Scientist: The target is a YdhG-like domain-containing protein from Bacillales: MHPVKDPQVDEFIERLENPVQDIVSELRTLVFEAYPEMDEGFKWDKPSYAKEGLVCYMQTAKGHVNFGFYRGAELRDESNLLEGDGKKMRHVRLNRTDEIKSDELKLLIWDAVELNRK

The starting antibody Fv, numbered sequentially along each chain, is: VH: QVQLQQSAAELARPGASVKMSCKASGYTYDSFEFHWVKQRPGQGLEWIGYITSDGRFLEYNQNFKDKTTLTADKSSSTAYMQLNSLTSEDSAVYYCARNGKGGELAYWGQGTLVTVSA VL: DIVLTQSPASLAVSLGQRATISCRASESVRNDFGDQLNWFQQTPGQPPKLLIYGASNLASGVPARFSGSGSGTDFSLNIHPMEEDDTAMYFCQQLDPSSQTFGGGTKLEIK

Structure prediction before any mutation:
């Protein structure tokens, strides 16, 4: 199975400045490494990912990226990576690419997909 | 200028199905969401769900999950909603709406009146 | 689901005066994307028209006499000065990505 990438996300990434550009690019790769059949889109002016429901998003700001989960409050988050105080959404704040905990995030992505399947 | 043109009014018997359409034109993005909203005469608005213009993302209001089927045809910029197993409770105007960049329902079709008559 | 309660159900306001419509949510509508509360106007026989999004942002083409305020659970739509064309139903809406709800509506008319 190979990923289907959304051209709007390509253009979004091209216009970003570093370190945000590098963070988003690595997160995008990570999402598809965790789940190759993930559906990529561009929603709410940001990259958004779904599989049988909403999974995760990338919210960019000056100097950082929030890698978010639409149903984050329902995730076990055994590594305590998630922050936020909304009813459903949680995110990981990333200021540099070396803060990306790939294995832990892949597990969260997989768990978020499985949450939509229950 | 974004415009949404909906199909003509439907008259149906209980137990039948109807399929209505919503065609978008003048849009500013390659990918956007078609939302569907029900309004019974003299009553408020009920969100049914959405589907993206490419058909990759969709969500249903749980109350409409078994009543409705949403589809989209990317090549014609048209979304469809099928209502199944019609009852008098399904008699309403059904609006389609399209999101703006922030997810807000900025553009609305003229509505399709469905009348279910024994 | 988040329940939106609008008040008053009906309001009559003199031309040129201020109309204020309230929307209270049963729980906070704030998420990572901000306060997810919109306002719509609907005249008889017409589709809803977006007035305000994200609690306080004026939608394109909407006159500046419309404004929105509030956060969390308590929101208001303000119309000043009231004009004849403002006679309509007004609805608030919350936008959870997986579930959206509308308030019951407020009928606004000229006194």
């Amino acid at each position: 199975m190979h990923p289907v990438k959304d051209p709007q996300v390509d253009e979004f990434i091209e216009r970003l400045e570093n370190p945000v550009q590098d963070i988003v690019s690595e997160l995008r790769t990570l999402v598809f490494e965790a789940y190759p059949e993930m559906d990529e889109g561009f929603k709410w002016d940001k990259p958004s990912y779904a599989k049988e429901g909403l999974v995760c998003y990338m919210q960019t700001a000056k100097g950082h990226v929030n890698f978010g989960f639409y149903r984050g409050a329902e995730l076990r988050d055994e590594s305590n990576l998630l922050e936020g105080d909304g009813k459903k959404m949680r995110h990981v704040r990333l200021n540099r690419t070396d803060e990306i905990k790939s294995d832990e995030l892949k597990l969260l992505i997989w768990d978020a997909v499985e949450l939509n399947r229950k | 200028q974004v415009q949404l043109q909906q199909s003509a009014a439907e008259l149906a018997r209980p137990g039948a199905s109807v399929k209505m359409s919503c065609k978008a034109s003048g849009y500013t993005y390659d990918s956007f969401e078609f939302h569907w909203v029900k309004q019974r005469p003299g009553q408020g608005l009920e969100w049914i769900g959405y589907i993206t213009s490419d058909g990759r993302f969709l969500e249903y209001n749980q109350n409409f999950k078994d009543k409705t089927t949403l589809t989209a045809d990317k090549s014609s910029s048209t979304a469809y909603m099928q209502l199944n197993s019609l009852t008098s409770e399904d008699s309403a105007v059904y609006y389609c709406a399209r999101n703006g960049k922030g997810g807000e329902l900025a553009y609305w079709g003229q509505g399709t009146l469905v009348t279910v008559s024994a | 689901d988040i329940v939106l309660t609008q008040s008053p159900a009906s309001l009559a306001v003199s031309l040129g005066q201020r109309a204020t419509i309230s929307c209270r949510a049963s729980e906070s509508v704030r998420n990572d994307f901000g306060d997810q509360l919109n306002w719509f106007q609907q005249t008889p026989g017409q589709p809803p028209k977006l007035l305000i999004y994200g609690a306080s942002n004026l939608a394109s083409g909407v006159p500046a006499r419309f404004s929105g305020s509030g956060s969390g659970t308590d929101f208001s739509l303000n119309i000043h000065p009231m004009e004849e064309d403002d006679t309509a139903m007004y609805f608030c809406q919350q936008l959870d990505p997986s579930s959206q709800t509308f308030g019951g509506g407020t009928k606004l008319e000229i006194k």

Colleague: All structures and effects of sequence changes here are computed predictions, not measurements.

Scientist: What happens with heavy Phe57→Leu/Gly102→Ala/Gly103→Ala and light Asn31→Ser?

Colleague: Predicted binding is essentially unchanged, so the starting design remains the current lead. Heavy Phe57, in CDR-H2, lies across target Asp39, Glu40, Gly41, Lys43, Ser48 and Ala50, while leucine retains only Asp39 and Gly41. Heavy Ala103 settles against target Trp44, and light Ser31 keeps the contact with target Met89. Gains may offset losses.

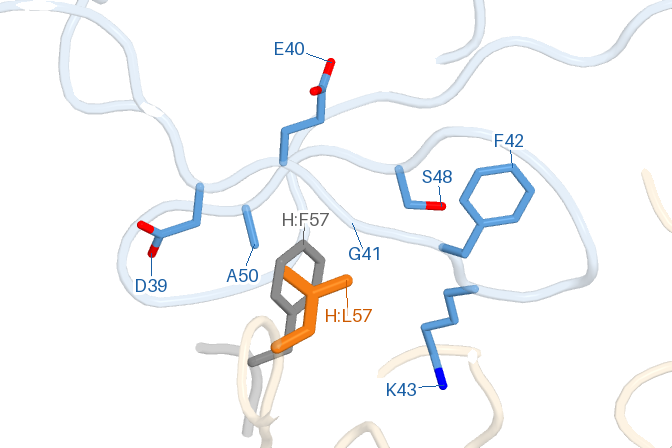
Heavy Phe57→Leu near target Asp39, Gly41 and Lys43, with the old side chain gray, the new one orange and target residues blue. These views use one predicted model apiece and draw its polar contacts as dashes; some don't hold up in repeat predictions, and the text doesn't count them.

Scientist: And heavy Gly102→Ala with light Phe33→Leu?

Colleague: This mutant is expected to be a much weaker binder. Light Phe33, in CDR-L1, nestles among target Trp44, Lys46, Tyr57, Gln59, Tyr70 and Met89. Leucine holds only Trp44 and Met89, and neighboring light Asp32 loses contacts too. The previous mutant tolerates heavy Ala102, so the likelier cause is losing a broad ring from this aromatic patch.

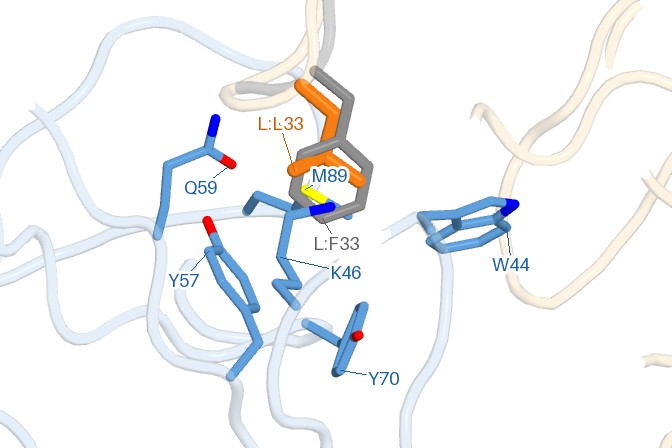
Light Phe33→Leu beside target Trp44, Tyr57, Tyr70 and Met89.

Scientist: How about heavy Tyr29→Val/Arg56→Lys/Glu59→Arg/Gly102→Ser?

Colleague: The predicted effect is negative. Heavy Val29 gives up a faint contact with target Gln8, while heavy Lys56 gains a hydrogen bond to the backbone of target Glu40. Heavy positions 59 and 102 only graze the target, before and after. These contacts don't explain the decline.

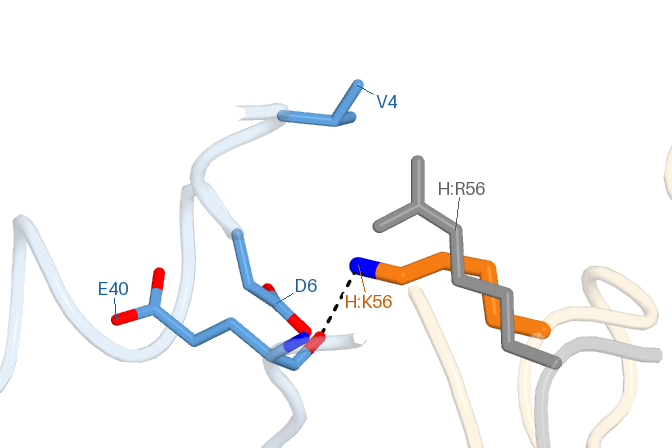
Heavy Arg56→Lys near target Val4, Asp6 and Glu40.

Scientist: What of heavy Gly102→Leu with light Phe33→Thr/Asp96→Asn/Ser98→Lys?

Colleague: Predicted binding is greatly reduced, and no reliable bound arrangement emerges. The changes remove the light Phe33 ring, along with light Asp96 and Ser98, which form a salt bridge and a hydrogen bond with target Lys88. A lysine there might repel Lys88, but the effects can't be separated.

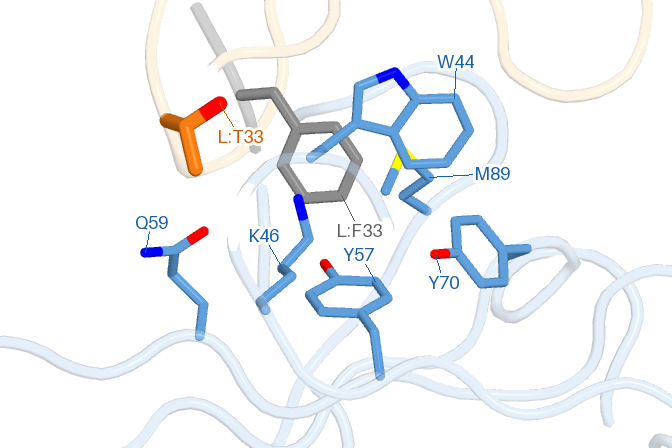
Light Phe33→Thr with target Trp44, Lys46, Tyr57 and Tyr70.

Scientist: What does light Asp32→Thr do alone?

Colleague: It is expected to hurt badly. This CDR-L1 aspartate hydrogen-bonds to target Tyr57 and His91, rests against Met89 and makes a backbone hydrogen bond with Gln59. The mutant's placement is too uncertain to read, but threonine, branched and uncharged, probably cannot replace the carboxylate.

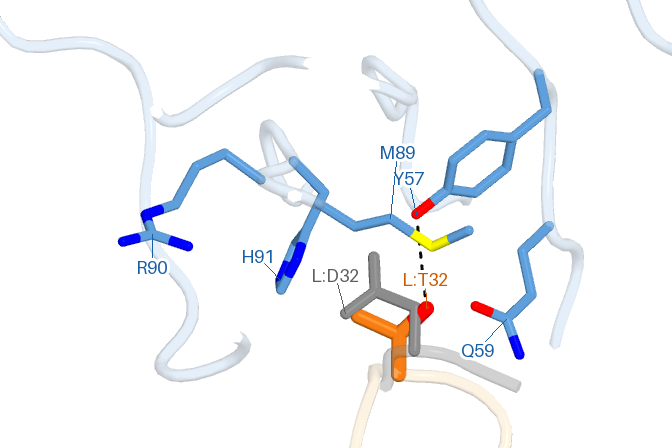
Light Asp32→Thr near target Tyr57, Gln59 and His91.

Scientist: And heavy Asp30→Gln/Ser31→Tyr with light Asn31→Leu/Asp32→Glu?

Colleague: The predicted effect is strongly negative. Light Glu32 still hydrogen-bonds to target Tyr57 and His91, but the backbone bond to Gln59 disappears, and light Phe33 loses target Tyr70. Light Leu31 keeps target Met89, and the new heavy residues merely brush the target around Pro7. The longer acid may displace CDR-L1, though the other changes could contribute.

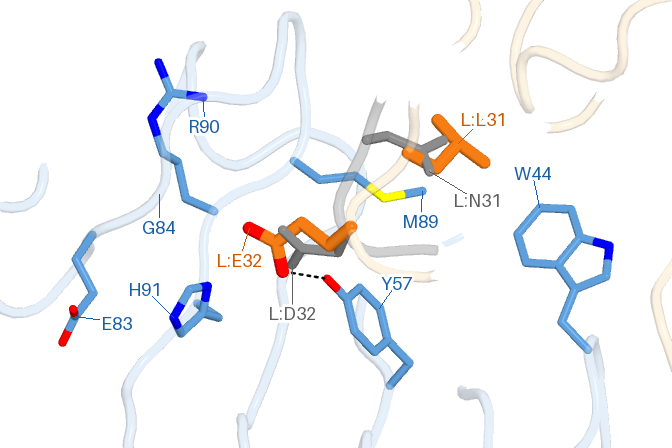
Light Asp32→Glu/Asn31→Leu beside target Tyr57, Met89 and His91.

Scientist: How does heavy Ser31→Asp/Glu33→Arg/Phe57→Lys with light Ser98→Arg fare?

Colleague: A far weaker binder is expected, with no trustworthy docking. Heavy Glu33 normally forms a salt bridge with target Lys43, which heavy Phe57 also touches, and light Ser98 bonds to target Lys88. Putting positive charges opposite these lysines plausibly causes repulsion.

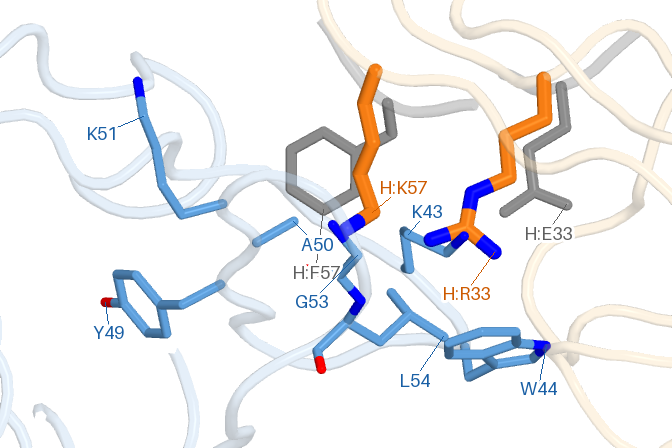
Heavy Phe57→Lys/Glu33→Arg, overlaid on the earlier design's pose, near target Lys43, Trp44 and Ala50.

Scientist: What about heavy Gly103→Ser with light Phe33→Asp?

Colleague: Predicted binding is sharply reduced. Light Asp33 gains a salt bridge to target Lys46 and a hydrogen bond to Gln59, and heavy Ser103 meets target Trp44. But the ring's packing is gone, and light Asp32 and Pro97 both lose target Met89. Polar bonds apparently cannot make up for the aromatic surface.

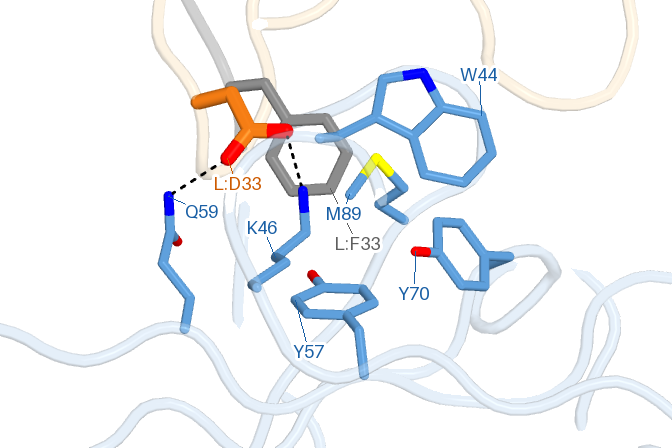
Light Phe33→Asp with target Trp44, Lys46, Gln59 and Met89.

Scientist: And light Asp32→Met?

Colleague: That is expected to hurt severely, leaving no dependable model of the complex. Methionine cannot reproduce the carboxylate's hydrogen bonds to target Tyr57 and His91. Together with the threonine and glutamate mutants, this suggests that both aspartate's chemistry and its length matter.

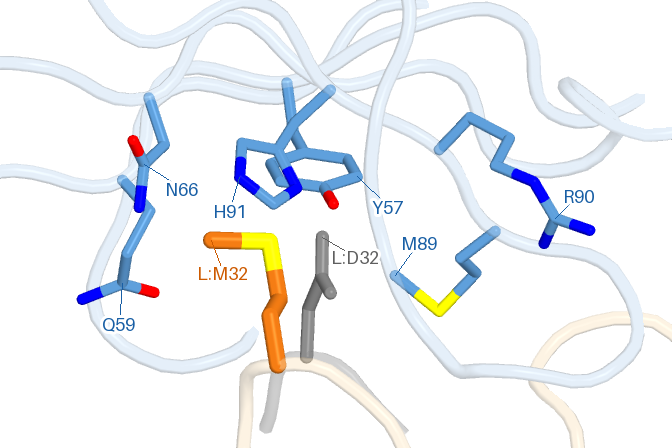
Light Asp32→Met near target Tyr57, Met89 and His91.

Scientist: What is the effect of heavy Gly55→Ser?

Colleague: Predicted binding is improved, and this becomes the current lead. Neither residue makes lasting contact with the target, so serine may act by shaping CDR-H2. Elsewhere, heavy Asp30 and Ser31 engage target Gln8, and heavy Tyr50 leans against target Lys43. Some of those contacts also appear in weaker mutants, so they don't fully explain the gain.

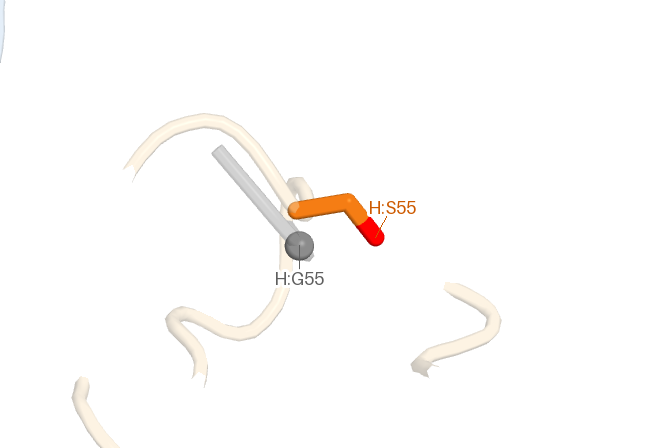
Heavy Gly55→Ser, with no target residue close enough to draw.

Scientist: On that lead, what about heavy Arg56→Trp/Phe57→Val?

Colleague: The predicted effect is heavily negative. Heavy Trp56 takes over most of the surface that Phe57 covered, while heavy Val57 reaches only target Leu54. The hydrogen bond from heavy Arg56 to the target Glu40 backbone goes, as does the salt bridge between heavy Glu33 and target Lys43. Moving the ring seems to disrupt these polar contacts.

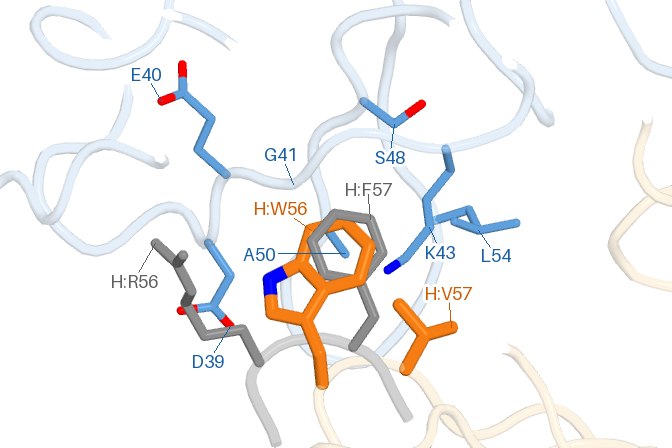
Heavy Arg56→Trp/Phe57→Val beside target Glu40, Lys43, Ala50 and Leu54.

Scientist: And heavy Arg56→Lys/Gly102→Ala with light Asp35→Glu/Leu95→Asn?

Colleague: This is expected to be a stronger binder, and it takes over as the current lead with all its changes. Heavy Lys56 keeps the bond to the target Glu40 backbone and adds a salt bridge to target Asp6. Heavy Ala102 still only skims target Trp44, and neither light change makes a persistent contact. The salt bridge may help, but Lys56 also appears in an earlier, weaker mutant, so it can't take sole credit.

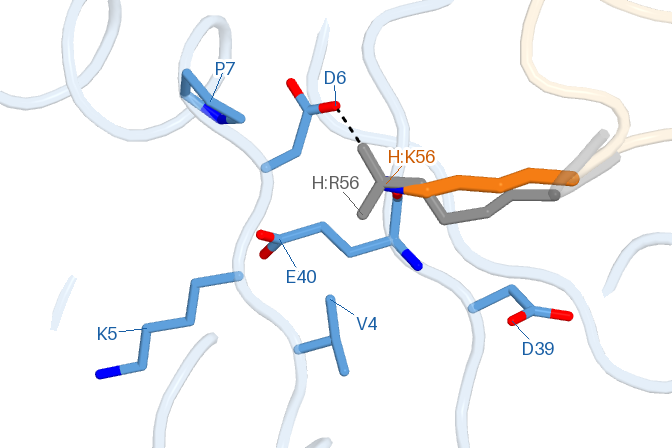
Heavy Arg56→Lys near target Asp6, Asp39 and Glu40.

Scientist: How about light Asn31→Ala/Pro97→Ile?

Colleague: Predicted binding is much reduced. Light Ala31 still touches target Met89. In CDR-L3, light Ile97 keeps proline's contacts with target Trp44, Tyr70 and Met89 and adds Leu54, but heavy Tyr50 loses its hydrogen bond to target Lys43. Proline's rigidity may matter more than extra bulk, although neither change is isolated.

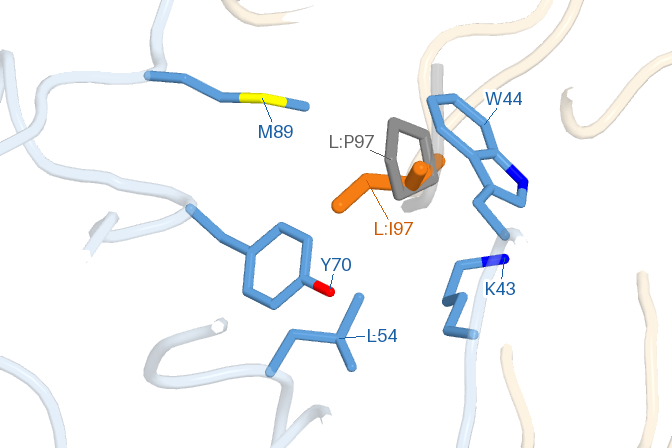
Light Pro97→Ile among target Trp44, Leu54, Tyr70 and Met89.

Scientist: What do light Arg30→Tyr/Gln100→Ser do?

Colleague: They are expected to help, and both join the current lead. Light Arg30 lightly touches target Gly86 and Lys87, and tyrosine does the same while also brushing Asp85. Light position 100 has no stable contact either way. Removing a positive charge near target Lys87 might help, but the contacts offer little explanation.

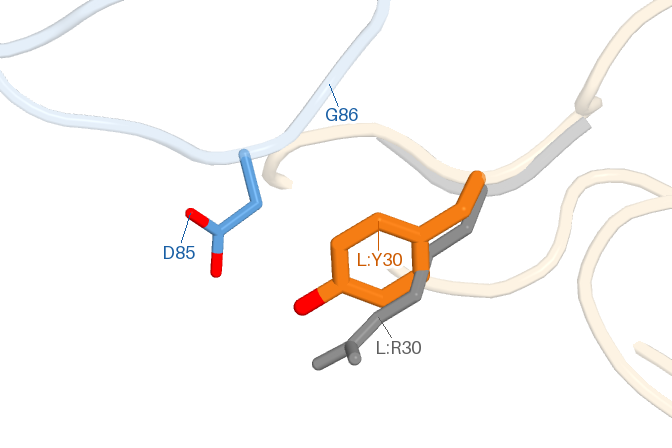
Light Arg30→Tyr near target Asp85 and Gly86.

Scientist: Which design is best overall?

Colleague: That last mutant, expected to be a far stronger binder than the start, with a confidently modelled interface. It carries heavy Gly55→Ser/Arg56→Lys/Gly102→Ala and light Arg30→Tyr/Asp35→Glu/Leu95→Asn/Gln100→Ser: VH: QVQLQQSAAELARPGASVKMSCKASGYTYDSFEFHWVKQRPGQGLEWIGYITSDSKFLEYNQNFKDKTTLTADKSSSTAYMQLNSLTSEDSAVYYCARNGKAGELAYWGQGTLVTVSA VL: DIVLTQSPASLAVSLGQRATISCRASESVYNDFGEQLNWFQQTPGQPPKLLIYGASNLASGVPARFSGSGSGTDFSLNIHPMEEDDTAMYFCQQNDPSSSTFGGGTKLEIK

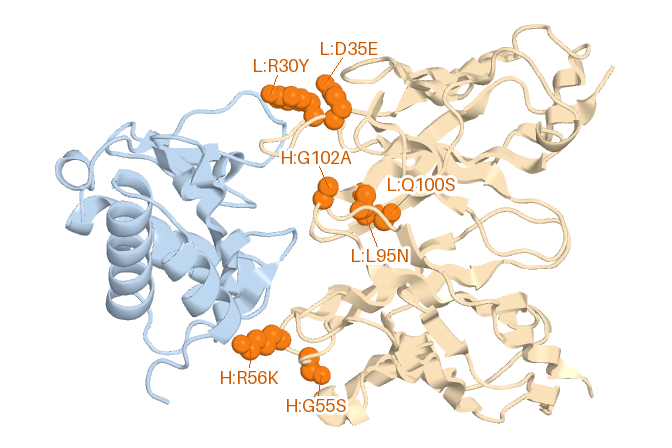
The final complex, with the target pale blue, the binder pale orange and side chains that differ from the start as orange spheres.

Scientist: So what does this target want from a binder?

Colleague: The predictions favor an aromatic ring at light 33 against target Trp44, Tyr57, Tyr70 and Met89, with aspartate at light 32 bonding to target Tyr57 and His91. Proline at light 97 covers part of the same patch, and light Asn95 meets target Trp44 in the final model.

On the heavy chain, they favor an acid at 33 and a hydrogen-bonding tyrosine at 50 for target Lys43, beside a hydrophobic residue at 57, where phenylalanine covers more than leucine. Lysine at heavy 56 suits target Asp6 and the Glu40 backbone, and serine is preferred to glycine at heavy 55.

They disfavor replacing light Asp32, Phe33 or probably Pro97, moving the CDR-H2 ring, and placing positive charges opposite the target's lysines. The predicted gains come from changes around the edges that leave this core in place.